The target was the ribonuclease VapC from Hyphomicrobiales: MIGVDTNVLVRLFVDDDHRQHKLAVRFFDERSADDAVFISVVTVVEFFWVMKRTYKRKPAAILDLLTGMLESEDAIFEKADEIRQVIALARQTGADLADLLIARSGQMAGCRTSVTFDQPAAKLASGMELLK

The starting design was a 78-residue minibinder: SLEEVIESLSNSPELPIAPLAKLYIELLKLYDDDIAAKILSKVAKKLVEAKKTGKYGDKKFYVEIVEKAKEEVEEEEQ

Folding the sequences together gives this model.
């Protein structure tokens, strides 16, 4: 099992650097259920953020890419069932995936709430409060 | 090419990430990012279901899966 960082995962879906795209494709093509790639929650959060801000992908599109990857036997996602639930919640509420994962991580650690300065996060992401 | 990507998908008993990513890039040539990603997601789901029935190595079947997913998404977007 081999871990990947955000940039490797992004280059798989974005061909702006063709050499890195080909390297990423070859790396993933060599994986299998017996030698899977590991994708951490940190990488999922960064992937969503980079694809949205740098590559201007729509939030719904990025959620669809993650959903497709979650079906693969070549990848093991850290907390896969929690990520599936949070993706579903993001679709239902329009909340940012990163905000929901932050709130969910706090909930799993026993936090009674998470605080933010971001008004959209406090409004849309269950488990977050605006810090005033 | 799309044909090469579909052949890659047909040759694996597992659901491979690399051919799915290549499919997404080919679909971006024809569709906006949200449509392309939705088609990709439906293809992935249909391939998982096909694996449960033991259907592998049939390029024509995989072309039909991709075409069906495209039709479903296009109908949903009307």
């Amino acid at each position: 099992m081999i871990g990947v960082d955000t940039n490797v995962l992004v280059r798989l879906f974005v061909d702006d650097d063709h050499r890195q795209h080909k390297l990423a494709v070859r790396f993933f093509d060599e994986r299998s259920a017996d030698d899977a790639v590991f994708i951490s929650v940190v990488t999922v959060v960064e992937f969503f953020w980079v694809m949205k801000r740098t590559y201007k992908r729509k939030p719904a599109a990025i959620l669809d890419l993650l959903t497709g990857m979650l079906e693969s036997e070549d990848a093991i996602f850290e907390k896969a069932d929690e990520i599936r639930q949070v993706i579903a919640l993001a679709r239902q509420t329009g909340a940012d995936l990163a905000d929901l994962l932050i709130a969910r991580s706090g909930q799993m650690a026993g936090c009674r709430t998470s605080v933010t300065f971001d008004q959209p996060a406090a409004k849309l992401a269950s488990g977050m409060e605006l810090l005033k | 090419s799309l044909e090469e990507v579909i052949e890659s998908l047909s040759n694996s008993p597992e659901l491979p990430i690399a051919p799915l990513a290549k499919l997404y890039i080919e679909l971006l040539k024809l569709y906006d990012d949200d449509i392309a990603a939705k088609i990709l997601s439906k293809v992935a789901k249909k391939l998982v279901e096909a694996k449960k029935t033991g259907k592998y190595g049939d390029k024509k079947f995989y072309v039909e899966i991709v075409e069906k997913a495209k039709e479903e998404v296009e109908e949903e977007e009307q």

The site was largely helical. The binder's second helix lay on a hydrophobic patch formed by target L12, F13, V25 and F28, while its third helix ran past target R57, K58, A61, D64, L65 and E71. The loop before the second helix met an acidic stretch around target E73 and D74. All structures and binding effects described here were computed, not measured. Each variant was made from the working design, the best so far, and compared with it.

The first mutation, A37->K, replaced a third-helix alanine that rested on target A61 and L65. By the model's reckoning, this variant was a far weaker binder. No reliable pose emerged, plausibly because a long, charged side chain could not fit where a methyl group had been.

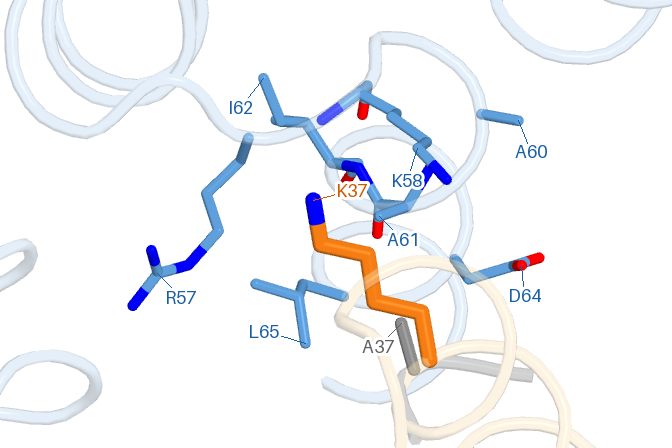
A37->K laid onto the earlier design's pose near target A61, D64 and L65, with the old side chain gray, the new one orange and target residues blue. The close-ups each come from a single predicted structure, whose polar contacts are dashed; the description keeps to bonds found in a majority of the models.

P16->K came with A21->I. The loop proline only grazed target S72 and D74, and the alanine sat on target L12 and F13. The predicted result was a large gain, and this variant became the working design. K16 hydrogen-bonded to the backbone of target D29 and R31 and lay against target D74, while I21 kept the alanine's partners. Binder D33 gained a salt bridge to target R57, and binder Y24 lost its hydrogen bond to that arginine. A positive charge likely suited the acidic surroundings, though the two mutations shared the credit.

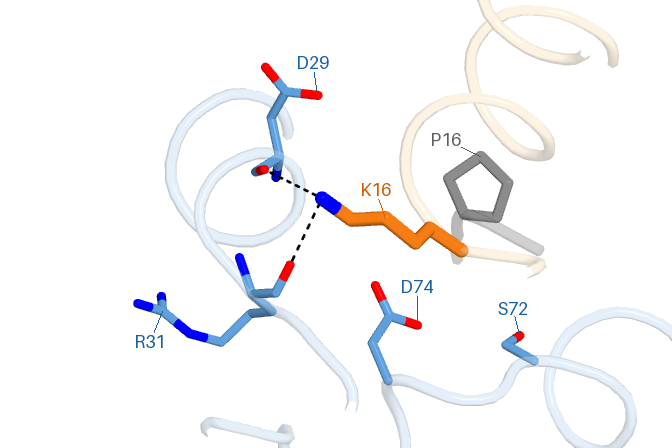
P16->K with target D29, R31, S72 and D74.

I17->L altered the start of the second helix, where isoleucine touched target F28, M69, S72, D74 and A75. Predicted binding held steady. Leucine reached target L12 but gave up packing on target D74 and A75, apparently an even trade, and I17 stayed.

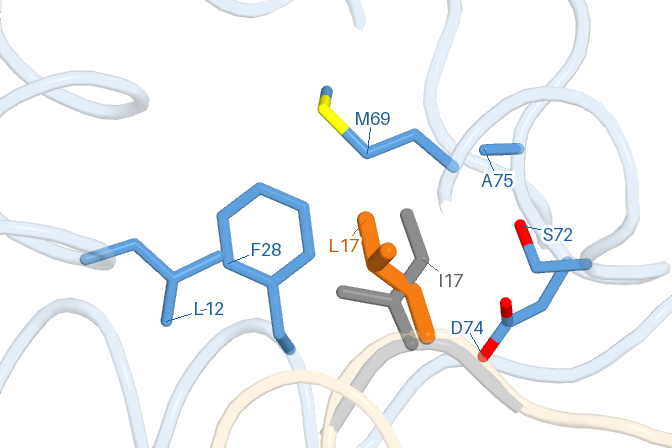
I17->L with target L12, F28, M69, S72, D74 and A75.

I17->R changed that same isoleucine, alongside A44->T, whose alanine lay against target E71. The pair probably impaired binding severely. The model could not place the binder with confidence. A charge in a greasy pocket and crowding at position 44 were both possible causes.

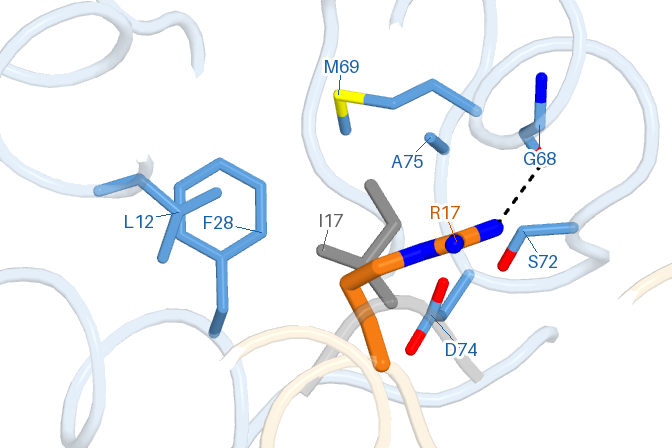
I17->R with target L12, F28, M69 and A75.

L28->Y and S41->N replaced a leucine that brushed target F13 and a serine that rested on target D64. The model judged this variant a weaker binder. Y28 hydrogen-bonded to target R57 and N41 to target D64, but binder D33 lost its salt bridge and binder I25 left target H21. The new bonds may not have repaid those losses.

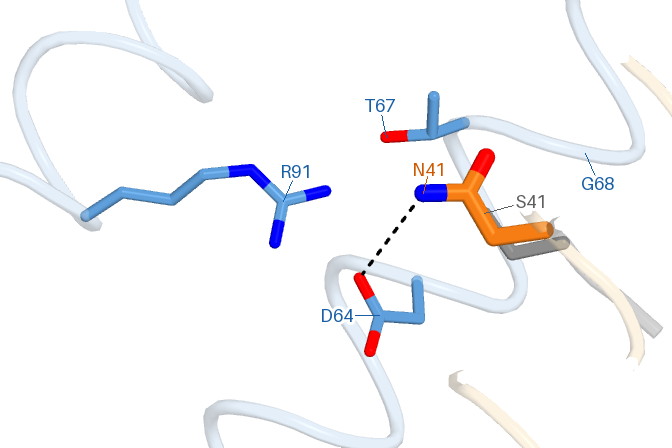
S41->N with target D64, T67, G68 and R91.

A44->K lengthened the small side chain facing target E71. The computed result was a large loss. Lysine hydrogen-bonded to target S72 and the backbone of target G68, yet binder E14 and L15 lost contacts with the target. The extra bulk seemed to dislodge the neighbouring loop.

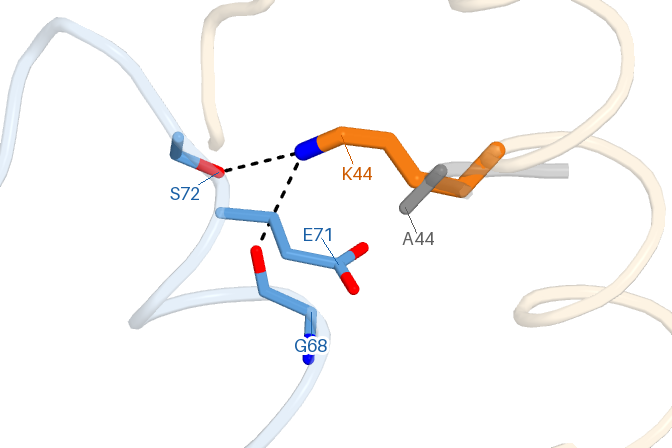
A44->K with target G68, E71 and S72.

K16->R and K38->Q changed the lysine that bonded to the backbone of target D29 and R31, and another that skimmed target D64. Predicted binding was essentially unchanged, and neither was kept. R16 preserved the backbone bonds and added salt bridges to target D29 and D74, while Q38 stayed peripheral. Either long, positive side chain appeared to serve at position 16.

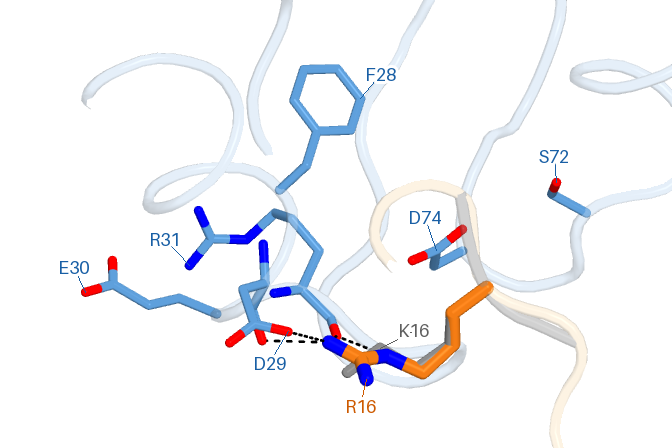
K16->R with target D29, R31 and D74.

L15->G removed a loop side chain that lay on target E71, at a position whose backbone bonded to target E73. This probably impaired binding. A backbone-to-backbone bond survived, but the packing vanished and binder E14 lost its hold on target A33 and E73. Glycine may also have made the loop more flexible and costlier to order.

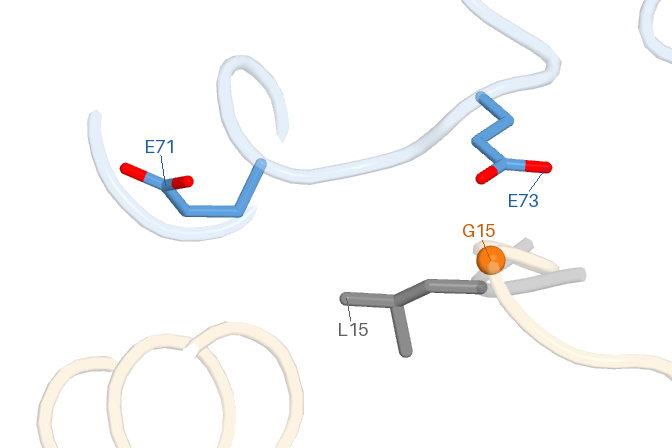
L15->G with target E71 and E73.

E14->K reversed the charge of a residue that hydrogen-bonded to the backbone of target A33 and touched target E73. In the model, the variant bound as well as the working design, so E14 remained. Lysine lost the bond but still touched target E73, where a friendlier charge perhaps compensated.

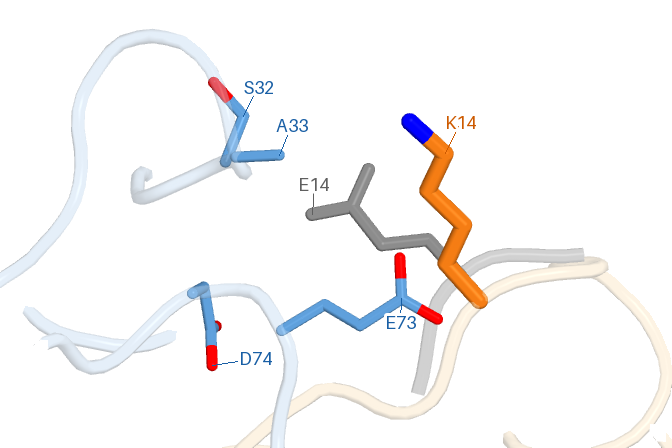
E14->K with target A33, E73 and D74.

Y24->F took the hydroxyl from a second-helix ring lying on target F13 and L65. The prediction was a loss relative to the working design. Phenylalanine kept both partners, so the contacts did not explain it. Tyrosine's bond to target R57 appeared in some other designs, but the working design lacked it.

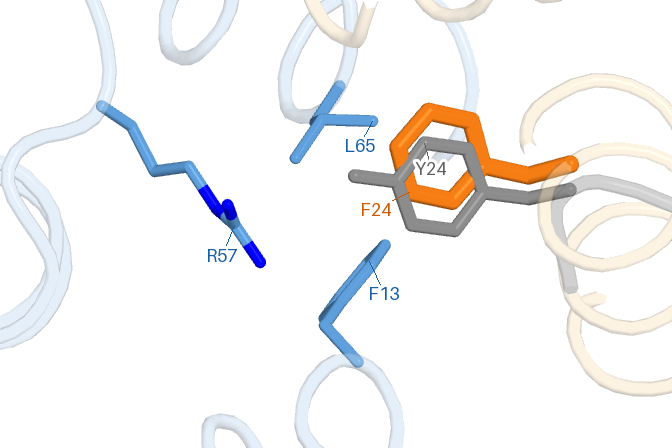
Y24->F with target F13, R57 and L65.

E14->L and A37->S changed the glutamate bonded to target A33 and the alanine on target A61 and L65. Modelled binding deteriorated. L14 made only glancing contact with target E73, and binder L15 slipped off target E71. S37 kept its packing and added a hydrogen bond to target D64. Either a loosened loop or a polar group in a tight spot could have been responsible.

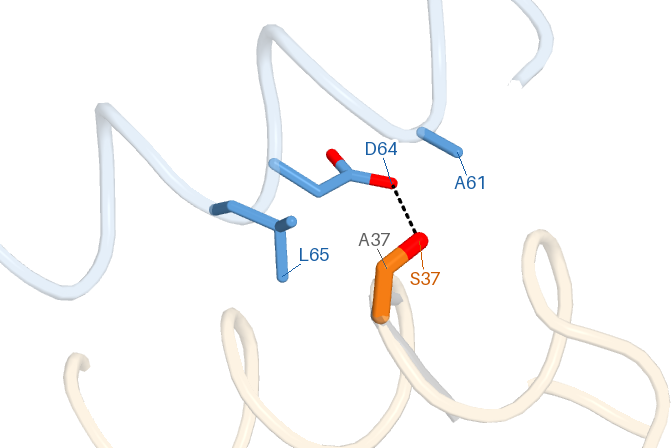
A37->S with target A61, D64 and L65.

K45->R exchanged a third-helix lysine that just reached target T67 and E71. It probably made no difference to binding and was not adopted. Arginine merely brushed target T67, as might be expected of a similar residue at the rim.

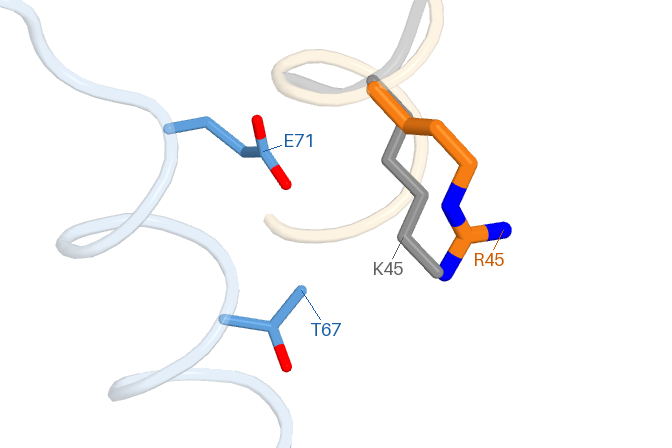
K45->R with target T67 and E71.

I17->V shortened the isoleucine in the pocket lined by target F28, M69 and A75. By the model's reckoning, this variant was a stronger binder, and it became the working design. Valine touched fewer residues but kept target F28 and the backbone bond to target D74, while binder S41 now reached target T67. The smaller side chain may have let the helices seat more comfortably.

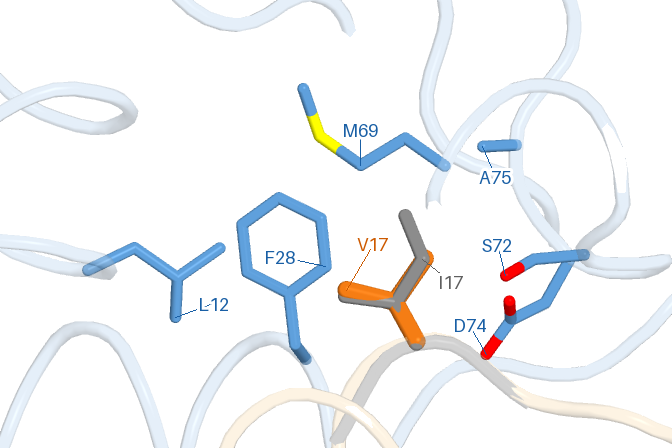
I17->V with target F28, M69, D74 and A75.

V17->R and S41->T replaced the valine on target F28 and D74 and the serine on target D64 and T67. The computed outcome was a large loss. The binder took a different pose, with R17 along target E71 to E73 and near the like charge of target R84, while T41 touched only target D64. Both variants with R17 had fared badly, suggesting that the pocket rejected arginine, although each carried a second mutation.

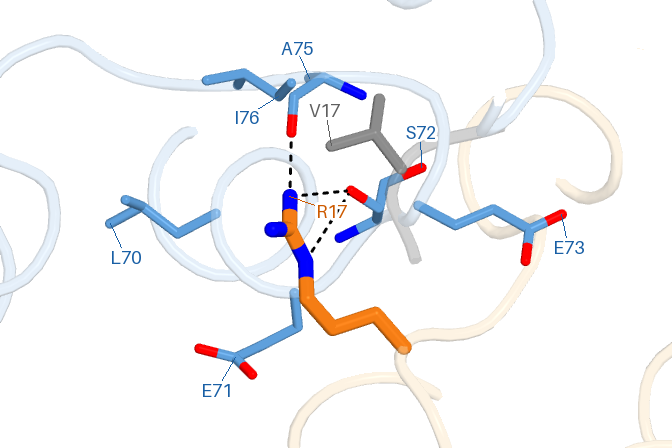
V17->R with target E71, S72, E73 and A75, the old binder laid onto the variant's pose.

I21->A restored the alanine facing target L12 and F13, while D34->E lengthened an aspartate salt-bridged to target K58. Predicted binding held steady, and neither was carried forward. A21 kept both partners, and E34 touched target K58 without the bridge. This hinted that K16 had mattered more than I21 in the earlier gain, though new packing by binder L15, V17 and L20 could have masked a cost.

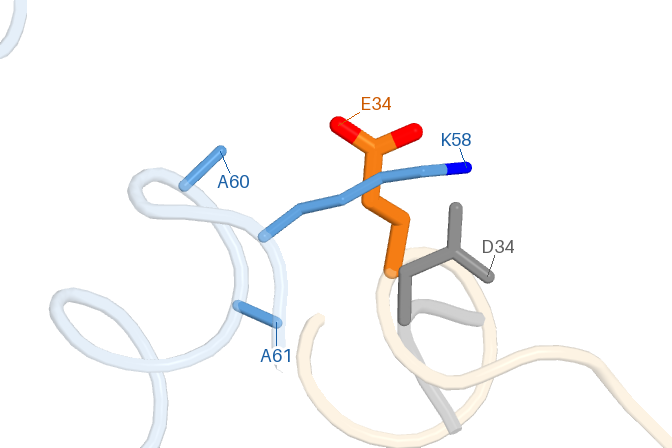
D34->E with target K58, A60 and A61.

L47->Y and A69->S changed residues in the third and fourth helices that had no lasting contact with the target. The pair probably left binding unchanged and was set aside. Y47 only grazed target E73 and S69 stayed clear, so both seemed too remote to matter.

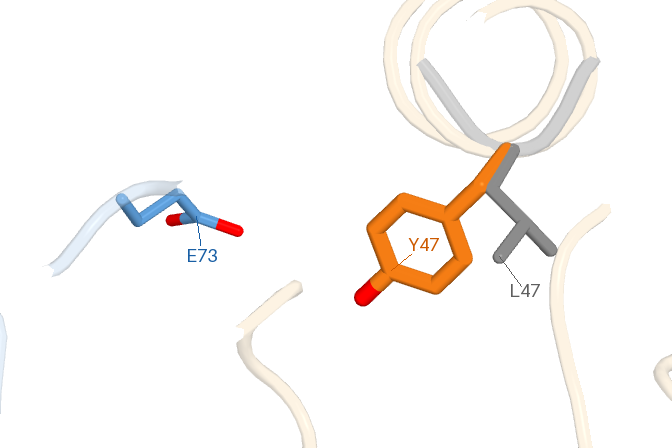
L47->Y with target E73.

K16->N and D33->W replaced the lysine bonded to the backbone of target D29 and R31 and the aspartate paired with target R57. The model made this variant a weaker binder. N16 still touched target D74 and W33 lay on target R57, but the backbone bonds and the salt bridge were gone. Losing either charged anchor could have accounted for the decline.

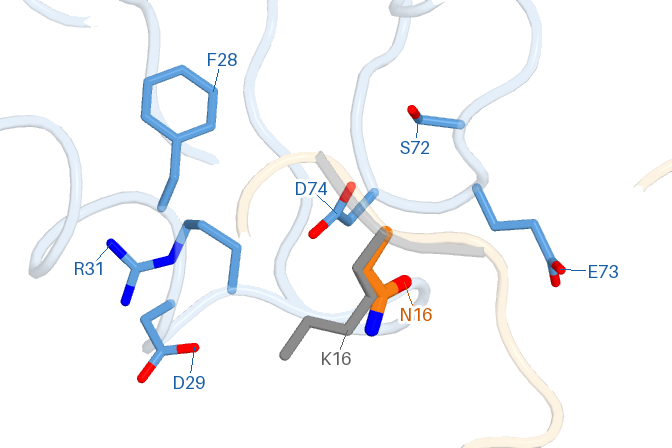
K16->N with target D29, R31 and D74.

L20->F and S41->Q enlarged a leucine that skimmed target G68 and S72 and the serine on target D64 and T67. The predicted result was a loss. Neither gained a partner, and binder L15 came away from target E71. Added bulk at either position may have disturbed the fit.

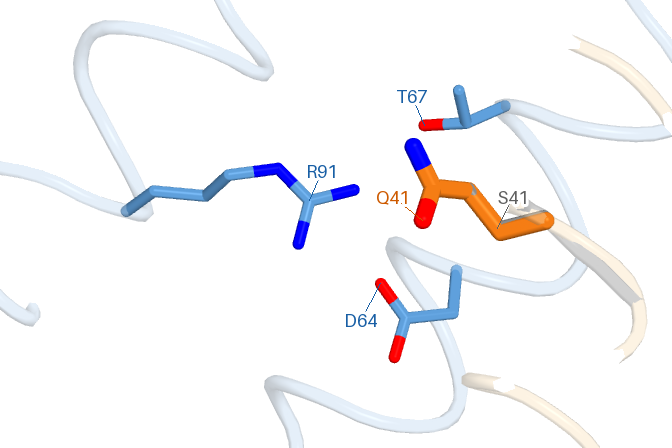
S41->Q with target D64, T67 and R91.

A37->Y put an aromatic ring in place of the methyl group on target A61 and L65. Expected binding deteriorated sharply. As with lysine here, no dependable pose was found, which pointed to a lack of room rather than charge alone.

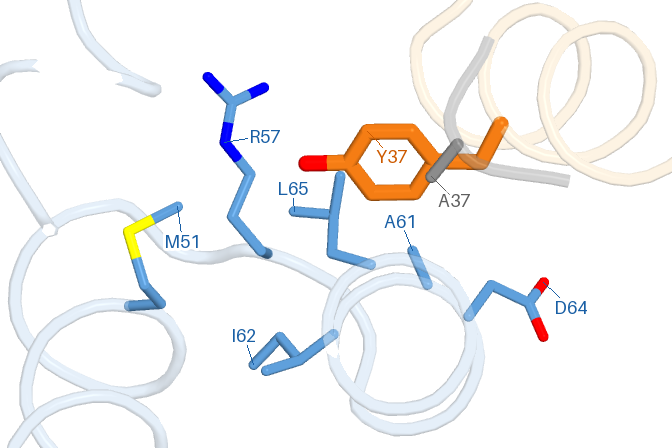
A37->Y with target R57, A61, D64 and L65.

The best design overall carried P16->K, I17->V and A21->I, and was predicted to bind far better than the start, with a confidently modelled interface: SLEEVIESLSNSPELKVAPLIKLYIELLKLYDDDIAAKILSKVAKKLVEAKKTGKYGDKKFYVEIVEKAKEEVEEEEQ

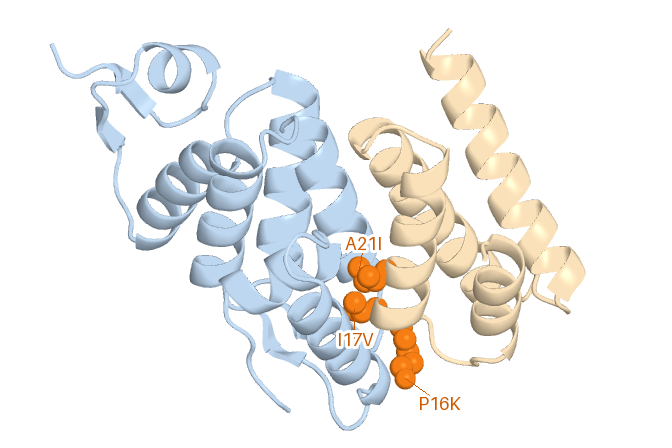
The final complex, with the target pale blue, the binder pale orange and side chains that differ from the start as orange spheres.

The predictions favored a binder whose second helix covered the target's hydrophobic patch, with a compact valine at 17 against target F28, isoleucine or alanine at 21 on target L12 and F13, and tyrosine rather than phenylalanine at 24. In the preceding loop, they favored leucine over glycine at 15, and lysine or arginine at 16 to reach the backbone of target D29 and R31.

Along the third helix, the model preferred small residues: alanine at 37 and 44 and, less certainly, serine at 41, whose replacements were never tested alone. Binder D33, D34 and K51 supplied complementary charges to target R57, K58 and E73, while rim positions such as 38, 45 and 47 tolerated the changes tried. The choices to avoid were large side chains at 37 or 44 and probably arginine at 17. Extra hydrogen bonds did not improve predicted binding when they came at the expense of the existing fit.